Interviewer: The target is the bacterial probable GTP-binding protein EngB: MNLREVKLVTTAYLPDQLILTGALQVAFAGRSNVGKSSLLNRLFNRKGLAKVSNSPGKTQSVNYFLVNDQIYFVDLPGYGYAKTSAQERRRWQKLLEHYFENSKALAGLAHLIDIRHEPSEHDVLLHEWTAPLVKYHLYVLTKSDKVSRTRQVQAAAALAKQFQIDRESIVSFSAETGDNKHLILQWVSSLMEAKS

The starting antibody Fv, with heavy (HC) and light (LC) chains each numbered sequentially, is: VH: QVQLVQSGAEVKKPGASVKVSCKASGYSFDYGSIHWVRQAPGQGLEWMGNIDIQFGDTNYAEKFKNRVTMTRDTSISTAYMELSRLRSDDTAVYYCARSIFEMGFDYWGQGTLVTVSS VL: DIVMTQSPLSLPVTPGEPASISCRSSQNLLRRYGKTRLEWYLQKPGQSPQLLIYKVSNRASGVPDRFSGSGSGTDFTLKISRVEAEDVGVYYCFQRYQDSYTFGQGTKVEIK

Folding the sequences together gives this model.
């Protein structure tokens, strides 16, 4: 898949602002600071188009990037930021619950996990919750440039065992080197073929 | 277009080894897995094992675990299956197949006939 | 090893009529969080196998909608709503559960 054109077209803060039908969607989720914005900007070949979320004072939202006028790359707000207020956490939870339970256009979820750390409690909960709701998952071990190849193999095997998923559902990725960004784009292309 | 092209037919004696190649084209050969499946004359399909292309680890069927080695060379987009200590009942067509994104064996090689006879 | 048992092993068919093939596993294939990896393949005479169905019920690219898969746990079915002459060959189910990957013994479909 070649990304010729990418536009931020909608930002949703509340459930009634979500796009739930129409063009196919692929969503990106992960813990705050997992490198999701860096991954998206690397895929888009643009600096700063996807913004780091979960900073103090920044309202979390769902951002819809229309790619090639064909498919949405949906940037979900990061989870697990300790300084988030209880009120903001409840709003965020309702927003994501509505999205995952009601989106008819969602084809796949890319779940980002920092390769350097074991999956967090929130990573486990998201996996358990979305496994029956989303037809296609890709698990992206981010920041792969920070560990050896031996550690990458070990991390993938450990994740597959813990999440009870197949190894072919797991890719490593580095925003620093751009390693394996084409695999994520190939995955998106296969989702588009499966739905057509 | 995705294509898996295997090495040509081989005739071997009992006790020898055979190494079958599977060259991939039409996609990036750096992810997913290559599986090896054989079919003896007049028989059904038998899964032998696989290799993960990204990470290089293997999973072998128990029947072949002590005799099979699966490898890949990403620089030439090629997977290999080597079966040692051949017996006459190893006479079969050997297939490679691609598996990515949990979407099944979507592309298969043309098959390689290996004949084991004294 | 998980044994996959197909029924029938031979299935003579009349073109235009429905056909059904059963596949039963020796143990439950339900995964706690993942999808059941149950696949169907057709091997036409003189050809390599070709994928029909993956994850129980998903048609592979280019497979006609007359093919459908269903089932759960230990019992799985491939249905052809209206058989065509090009559908002849041997049909195999295949399961991937943990590190045990196995084919059924095959069902030969032929025109009677």

Designer: All structures and effects here come from comparing computed models, not from measurements.

Interviewer: What happens with HC Ser99 to His and LC Tyr54 to His?

Designer: Predicted binding is about the same, so the start remains the running best. HC His99 rests against target Glu168 instead of hydrogen bonding to it, while HC His35 gains such a bond, perhaps compensating. LC His54 preserves the hydrogen bond and packing with target Tyr136.

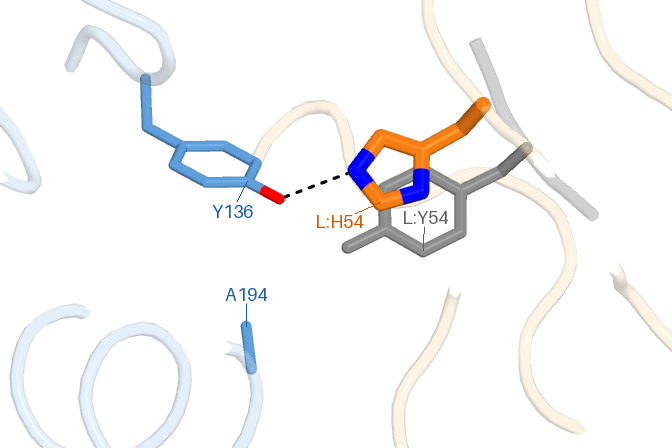
LC Tyr54 to His, old side chain gray and new orange, with target Tyr136 and Ala194 in blue. In every panel, a dashed line is a polar contact in that particular model; the text follows the consensus of the predictions, so the two can differ.

Interviewer: And HC Arg98 to Met with LC Gly34 to Lys?

Designer: Computed binding goes down sharply. Neither new side chain holds a steady target contact, but LC Arg31 loses its salt bridge to target Asp166, and LC Tyr33 its hydrogen bond to target Glu128. The loops may be disturbed, though neither replacement can be singled out.

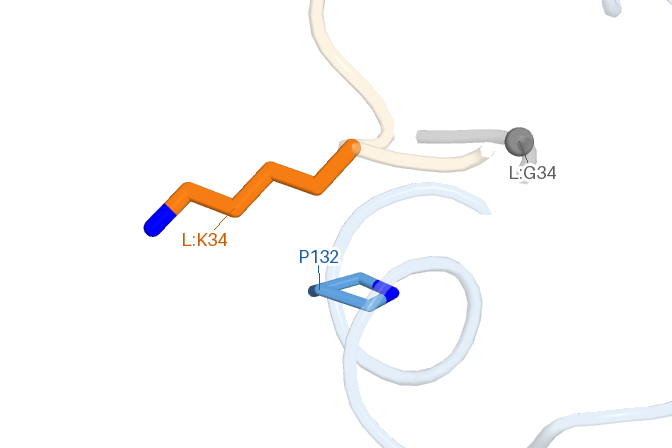
LC Gly34 to Lys near target Pro132, with the old binder overlaid on the new pose.

Interviewer: What about HC Phe55 to Tyr?

Designer: Predicted binding hardly changes, and Phe stays. Both rings lie against target Gln152, Val153 and Ala156. Tyr adds a hydrogen bond to target Ser172, but HC Gln54 loses its bonds to the nearby target backbone, possibly cancelling the gain.

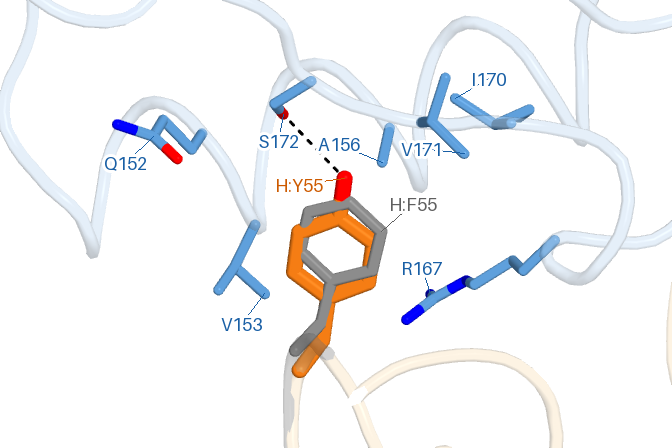
HC Phe55 to Tyr among target Gln152, Val153, Ala156 and Ser172.

Interviewer: How does HC Ile100 to Leu fare with LC Asn58 to Trp?

Designer: The pair is predicted to destabilize the complex. HC residue 100 only grazes the target either way. LC Trp58 leans on target Lys135 where Asn made a hydrogen bond, suggesting that this lysine prefers a polar partner, though either replacement could be responsible.

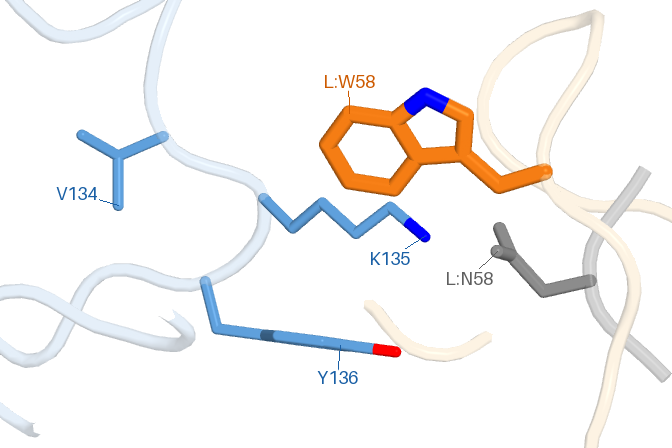
LC Asn58 to Trp beside target Val134, Lys135 and Tyr136.

Interviewer: Suppose HC Ile100 to Leu comes with HC Glu102 to Thr.

Designer: Predicted binding is weaker. Thr removes a negative charge near target Asp166, which sounds helpful, but gives up the hydrogen bond to target Ser169. HC Gln54 also loses bonds to the target backbone. Those losses may outweigh any relief from repulsion.

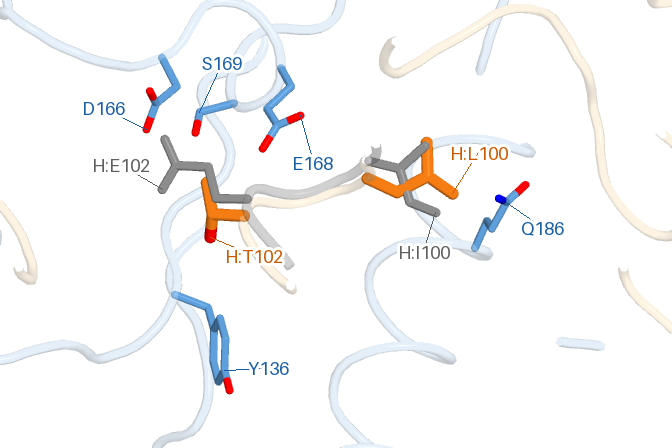
HC Glu102 to Thr and HC Ile100 to Leu, with target Asp166, Glu168, Ser169 and Gln186.

Interviewer: What does HC Ser99 to Glu do alone?

Designer: Computed binding goes down. A hydroxyl that bonded to target Glu168 becomes a carboxylate beside it, and LC Arg37 and LC Arg96 lose their salt bridges to that glutamate. Since bulky His is tolerated in the first step, charge is a likelier cause than size.

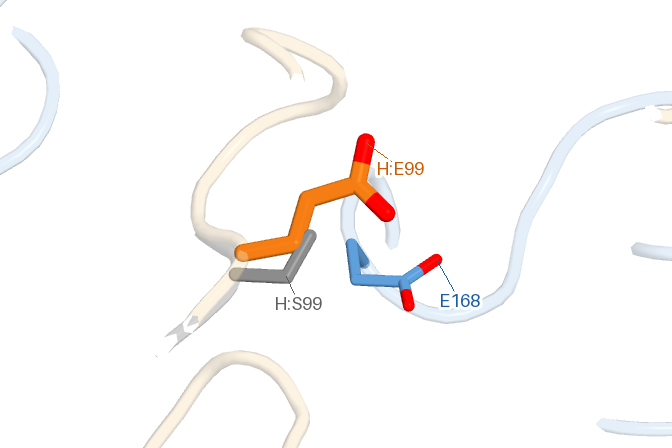
HC Ser99 to Glu next to target Glu168.

Interviewer: What comes of HC Asp52 to Tyr with HC Glu102 to Gln?

Designer: Predicted binding is weaker than for the running best. HC Tyr52 settles against target Arg167, but HC Gln102 lacks the bond to target Ser169, and HC Asp30 lets go of target His182. The added packing apparently cannot make up for the lost polar contacts.

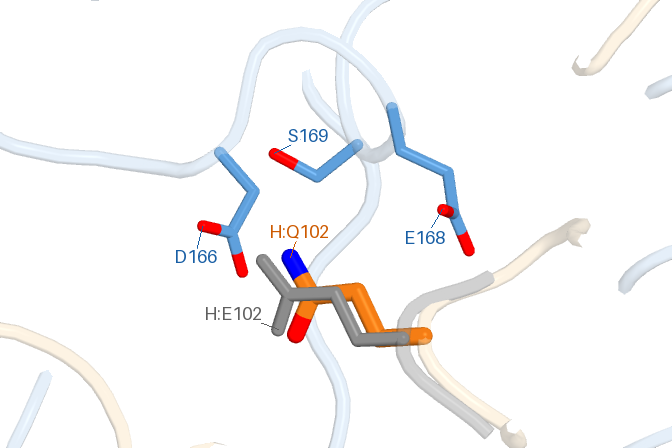
HC Glu102 to Gln with target Asp166, Glu168 and Ser169.

Interviewer: How about HC Phe101 to Val plus HC Glu102 to Asn?

Designer: Computed binding goes down a long way. The Phe ring spans target Leu138, Gln186, Trp187 and Ser190, whereas Val reaches only Trp187 and Ser190. HC Asn102 still bonds to target Ser169, but its backbone no longer bonds to target Glu168. An underfilled hydrophobic patch is a plausible cause, although the two effects cannot be separated.

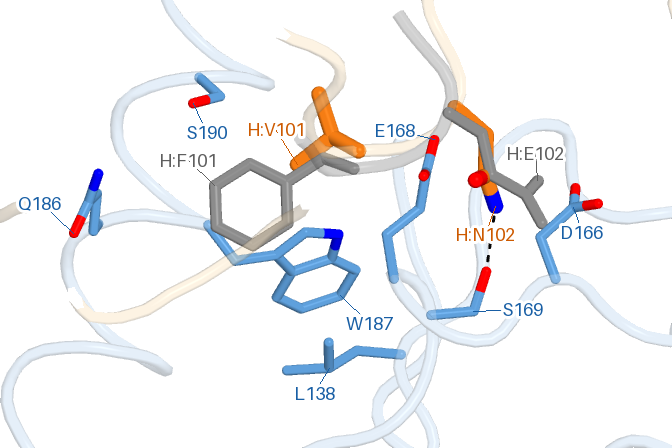
HC Phe101 to Val and HC Glu102 to Asn, with target Leu138, Glu168, Ser169, Trp187 and Ser190.

Interviewer: And HC Ser99 to Glu together with LC Asn58 to Ser?

Designer: This is predicted to destabilize the complex. LC Ser58 keeps a hydrogen bond to target Lys135, but the salt bridges to target Glu168 disappear as they do with HC Glu99 alone, again pointing to the added acid.

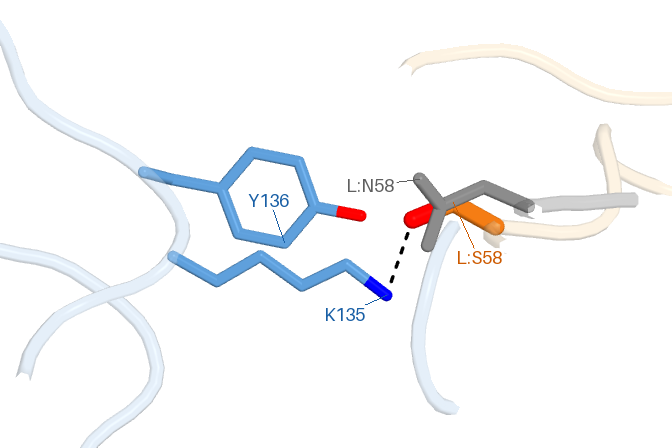
LC Asn58 to Ser beside target Lys135 and Tyr136.

Interviewer: What if HC Glu102 to Thr is paired with LC Tyr97 to His?

Designer: Predicted binding is weaker, so the start is still the running best. LC residue 97 has no lasting target contact in either form. As in the earlier Thr step, the bond to target Ser169 goes, along with those from HC Gln54 to the target backbone. The repetition casts suspicion on Thr without isolating it.

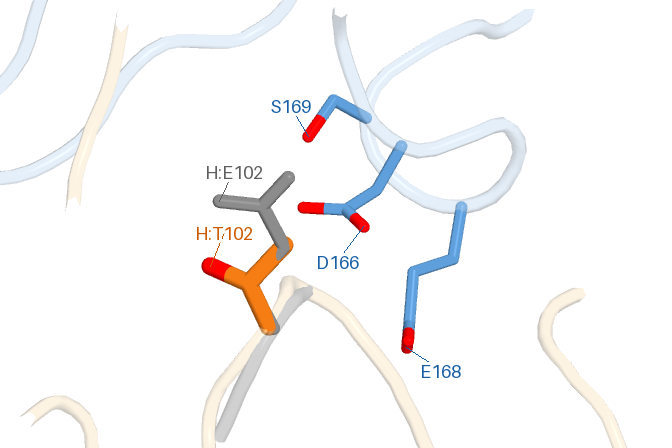
HC Glu102 to Thr near target Asp166, Glu168 and Ser169.

Interviewer: What follows from HC Met103 to Arg and LC Asn58 to Asp?

Designer: Computed binding goes up, and both enter the running best. HC Arg103 keeps the packing against target Tyr136 and adds a hydrogen bond to the backbone of target Ser190. LC Asp58 turns the hydrogen bond with target Lys135 into a salt bridge at almost the same side-chain size. Either or both could supply the gain.

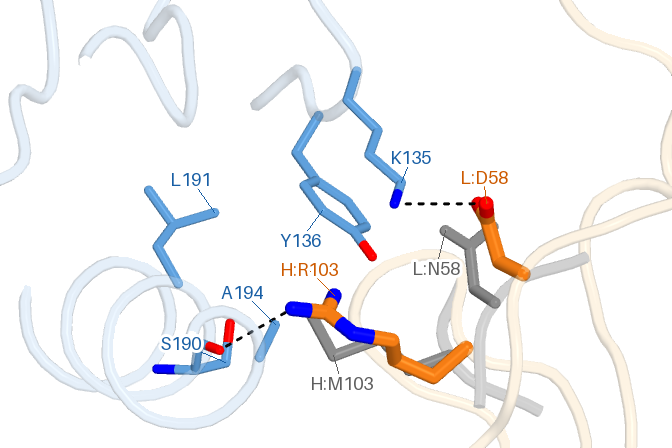
HC Met103 to Arg and LC Asn58 to Asp, with target Lys135, Tyr136 and Ser190.

Interviewer: And LC Leu29 to Phe with LC Ser100 to Thr?

Designer: Together they are predicted to stabilize the complex, and both are carried forward. Neither position touches the target consistently, and LC Arg31 even loses its salt bridge to target Asp166. The contacts do not explain this result.

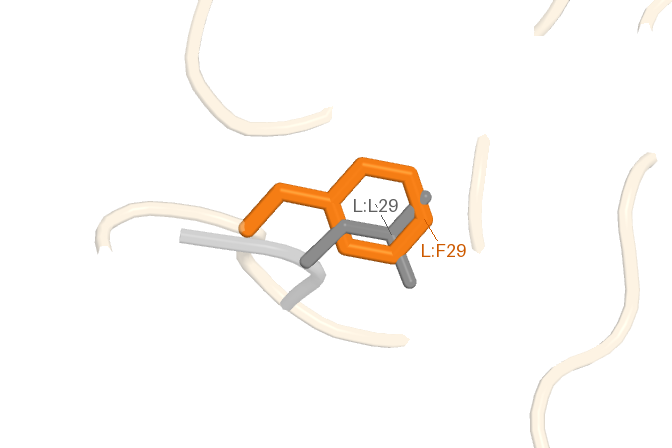
LC Leu29 to Phe, with no target residue close enough to be drawn.

Interviewer: What is the effect of HC Gln54 to Leu?

Designer: Predicted binding is stronger, making this the running best. Leu gives up the hydrogen bonds to target Ile170 and Ser172 and nestles against target Val171 and Leu183, while its backbone stays bonded to target Arg149. HC Tyr31 takes over bonding to the backbone of target Ile170. The likely benefit is that nonpolar surface gets covered while that backbone still has a partner.

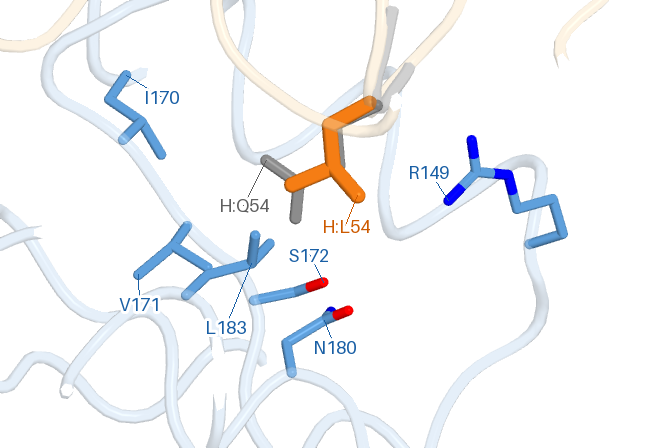
HC Gln54 to Leu among target Arg149, Ile170, Val171, Ser172 and Leu183.

Interviewer: How do HC Gly56 to Asp and LC Tyr33 to Asp fare?

Designer: Computed binding goes down, and neither is kept. HC Asp56 only brushes target Arg149. LC Tyr33 hydrogen bonds to target Glu128 and lies against it and target Gln164, whereas the short Asp makes only glancing contacts. Losing the ring and bringing an acid toward an acidic surface may both cost something.

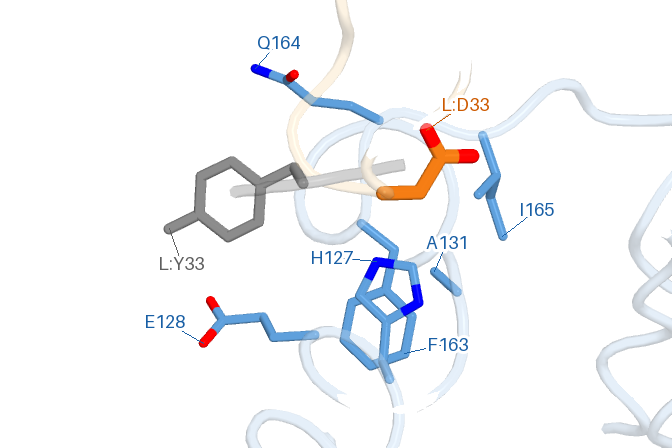
LC Tyr33 to Asp with target His127, Glu128, Ala131 and Gln164.

Interviewer: And HC Asp30 to Phe with HC Phe55 to Asp?

Designer: Predicted binding is far weaker. HC Phe30 lacks the hydrogen bond to target His182. HC Asp55 gains a salt bridge to target Arg167, but of the ring's broad packing only the contact with target Val153 survives. The binder shifts, and HC Tyr31 loses its bonds to the backbone of target Glu168 and Ile170. A salt bridge seems a poor trade for that ring, though both replacements may contribute.

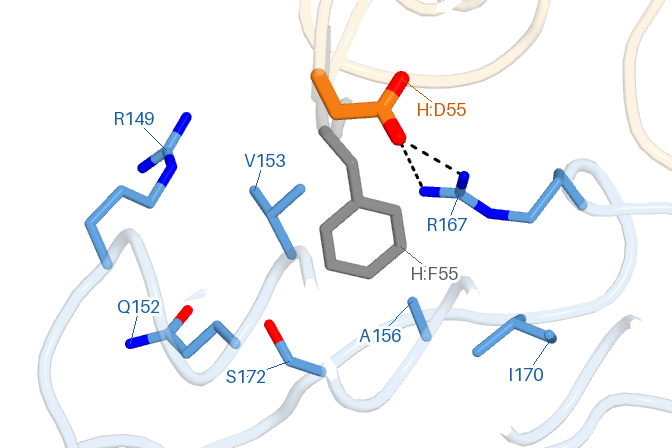
HC Phe55 to Asp among target Gln152, Val153, Ala156, Arg167 and Ile170.

Interviewer: Which design is best overall?

Designer: The one carrying HC Gln54 to Leu, HC Met103 to Arg, LC Leu29 to Phe, LC Asn58 to Asp and LC Ser100 to Thr. Its predicted binding is far stronger than at the start, and its interface is modelled with confidence: VH: QVQLVQSGAEVKKPGASVKVSCKASGYSFDYGSIHWVRQAPGQGLEWMGNIDILFGDTNYAEKFKNRVTMTRDTSISTAYMELSRLRSDDTAVYYCARSIFERGFDYWGQGTLVTVSS VL: DIVMTQSPLSLPVTPGEPASISCRSSQNFLRRYGKTRLEWYLQKPGQSPQLLIYKVSDRASGVPDRFSGSGSGTDFTLKISRVEAEDVGVYYCFQRYQDTYTFGQGTKVEIK

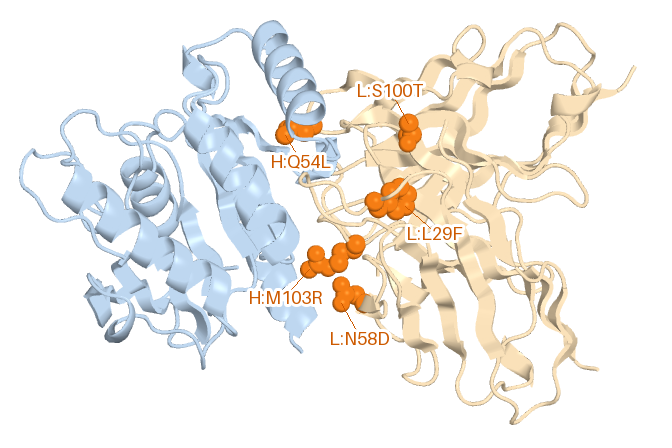
The whole final complex, target pale blue and binder pale orange, with side chains that differ from the start as orange spheres.

Interviewer: So what does this target want from a binder?

Designer: The predictions favor nonpolar packing combined with matched charges. The packing comes from an aromatic ring at HC 55 against target Val153 and Ala156, HC Leu54 and HC Tyr31 over target Val171 and Leu183, and HC Phe101 on target Trp187.

Target Asp166 and Glu168 pair with LC Arg37 and LC Arg96, with an uncharged residue at HC 99 alongside. LC Asp58 meets target Lys135, HC Arg103 reaches target Tyr136 and Ser190, and LC Tyr33 bonds to target Glu128.

The models argue against an acid at HC 99 and, less directly, against shrinking the rings at HC 55, HC 101 or LC 33. They also favor keeping HC Glu102 despite its acidic neighbors, since every step that replaces it lowers computed binding, though always alongside another replacement.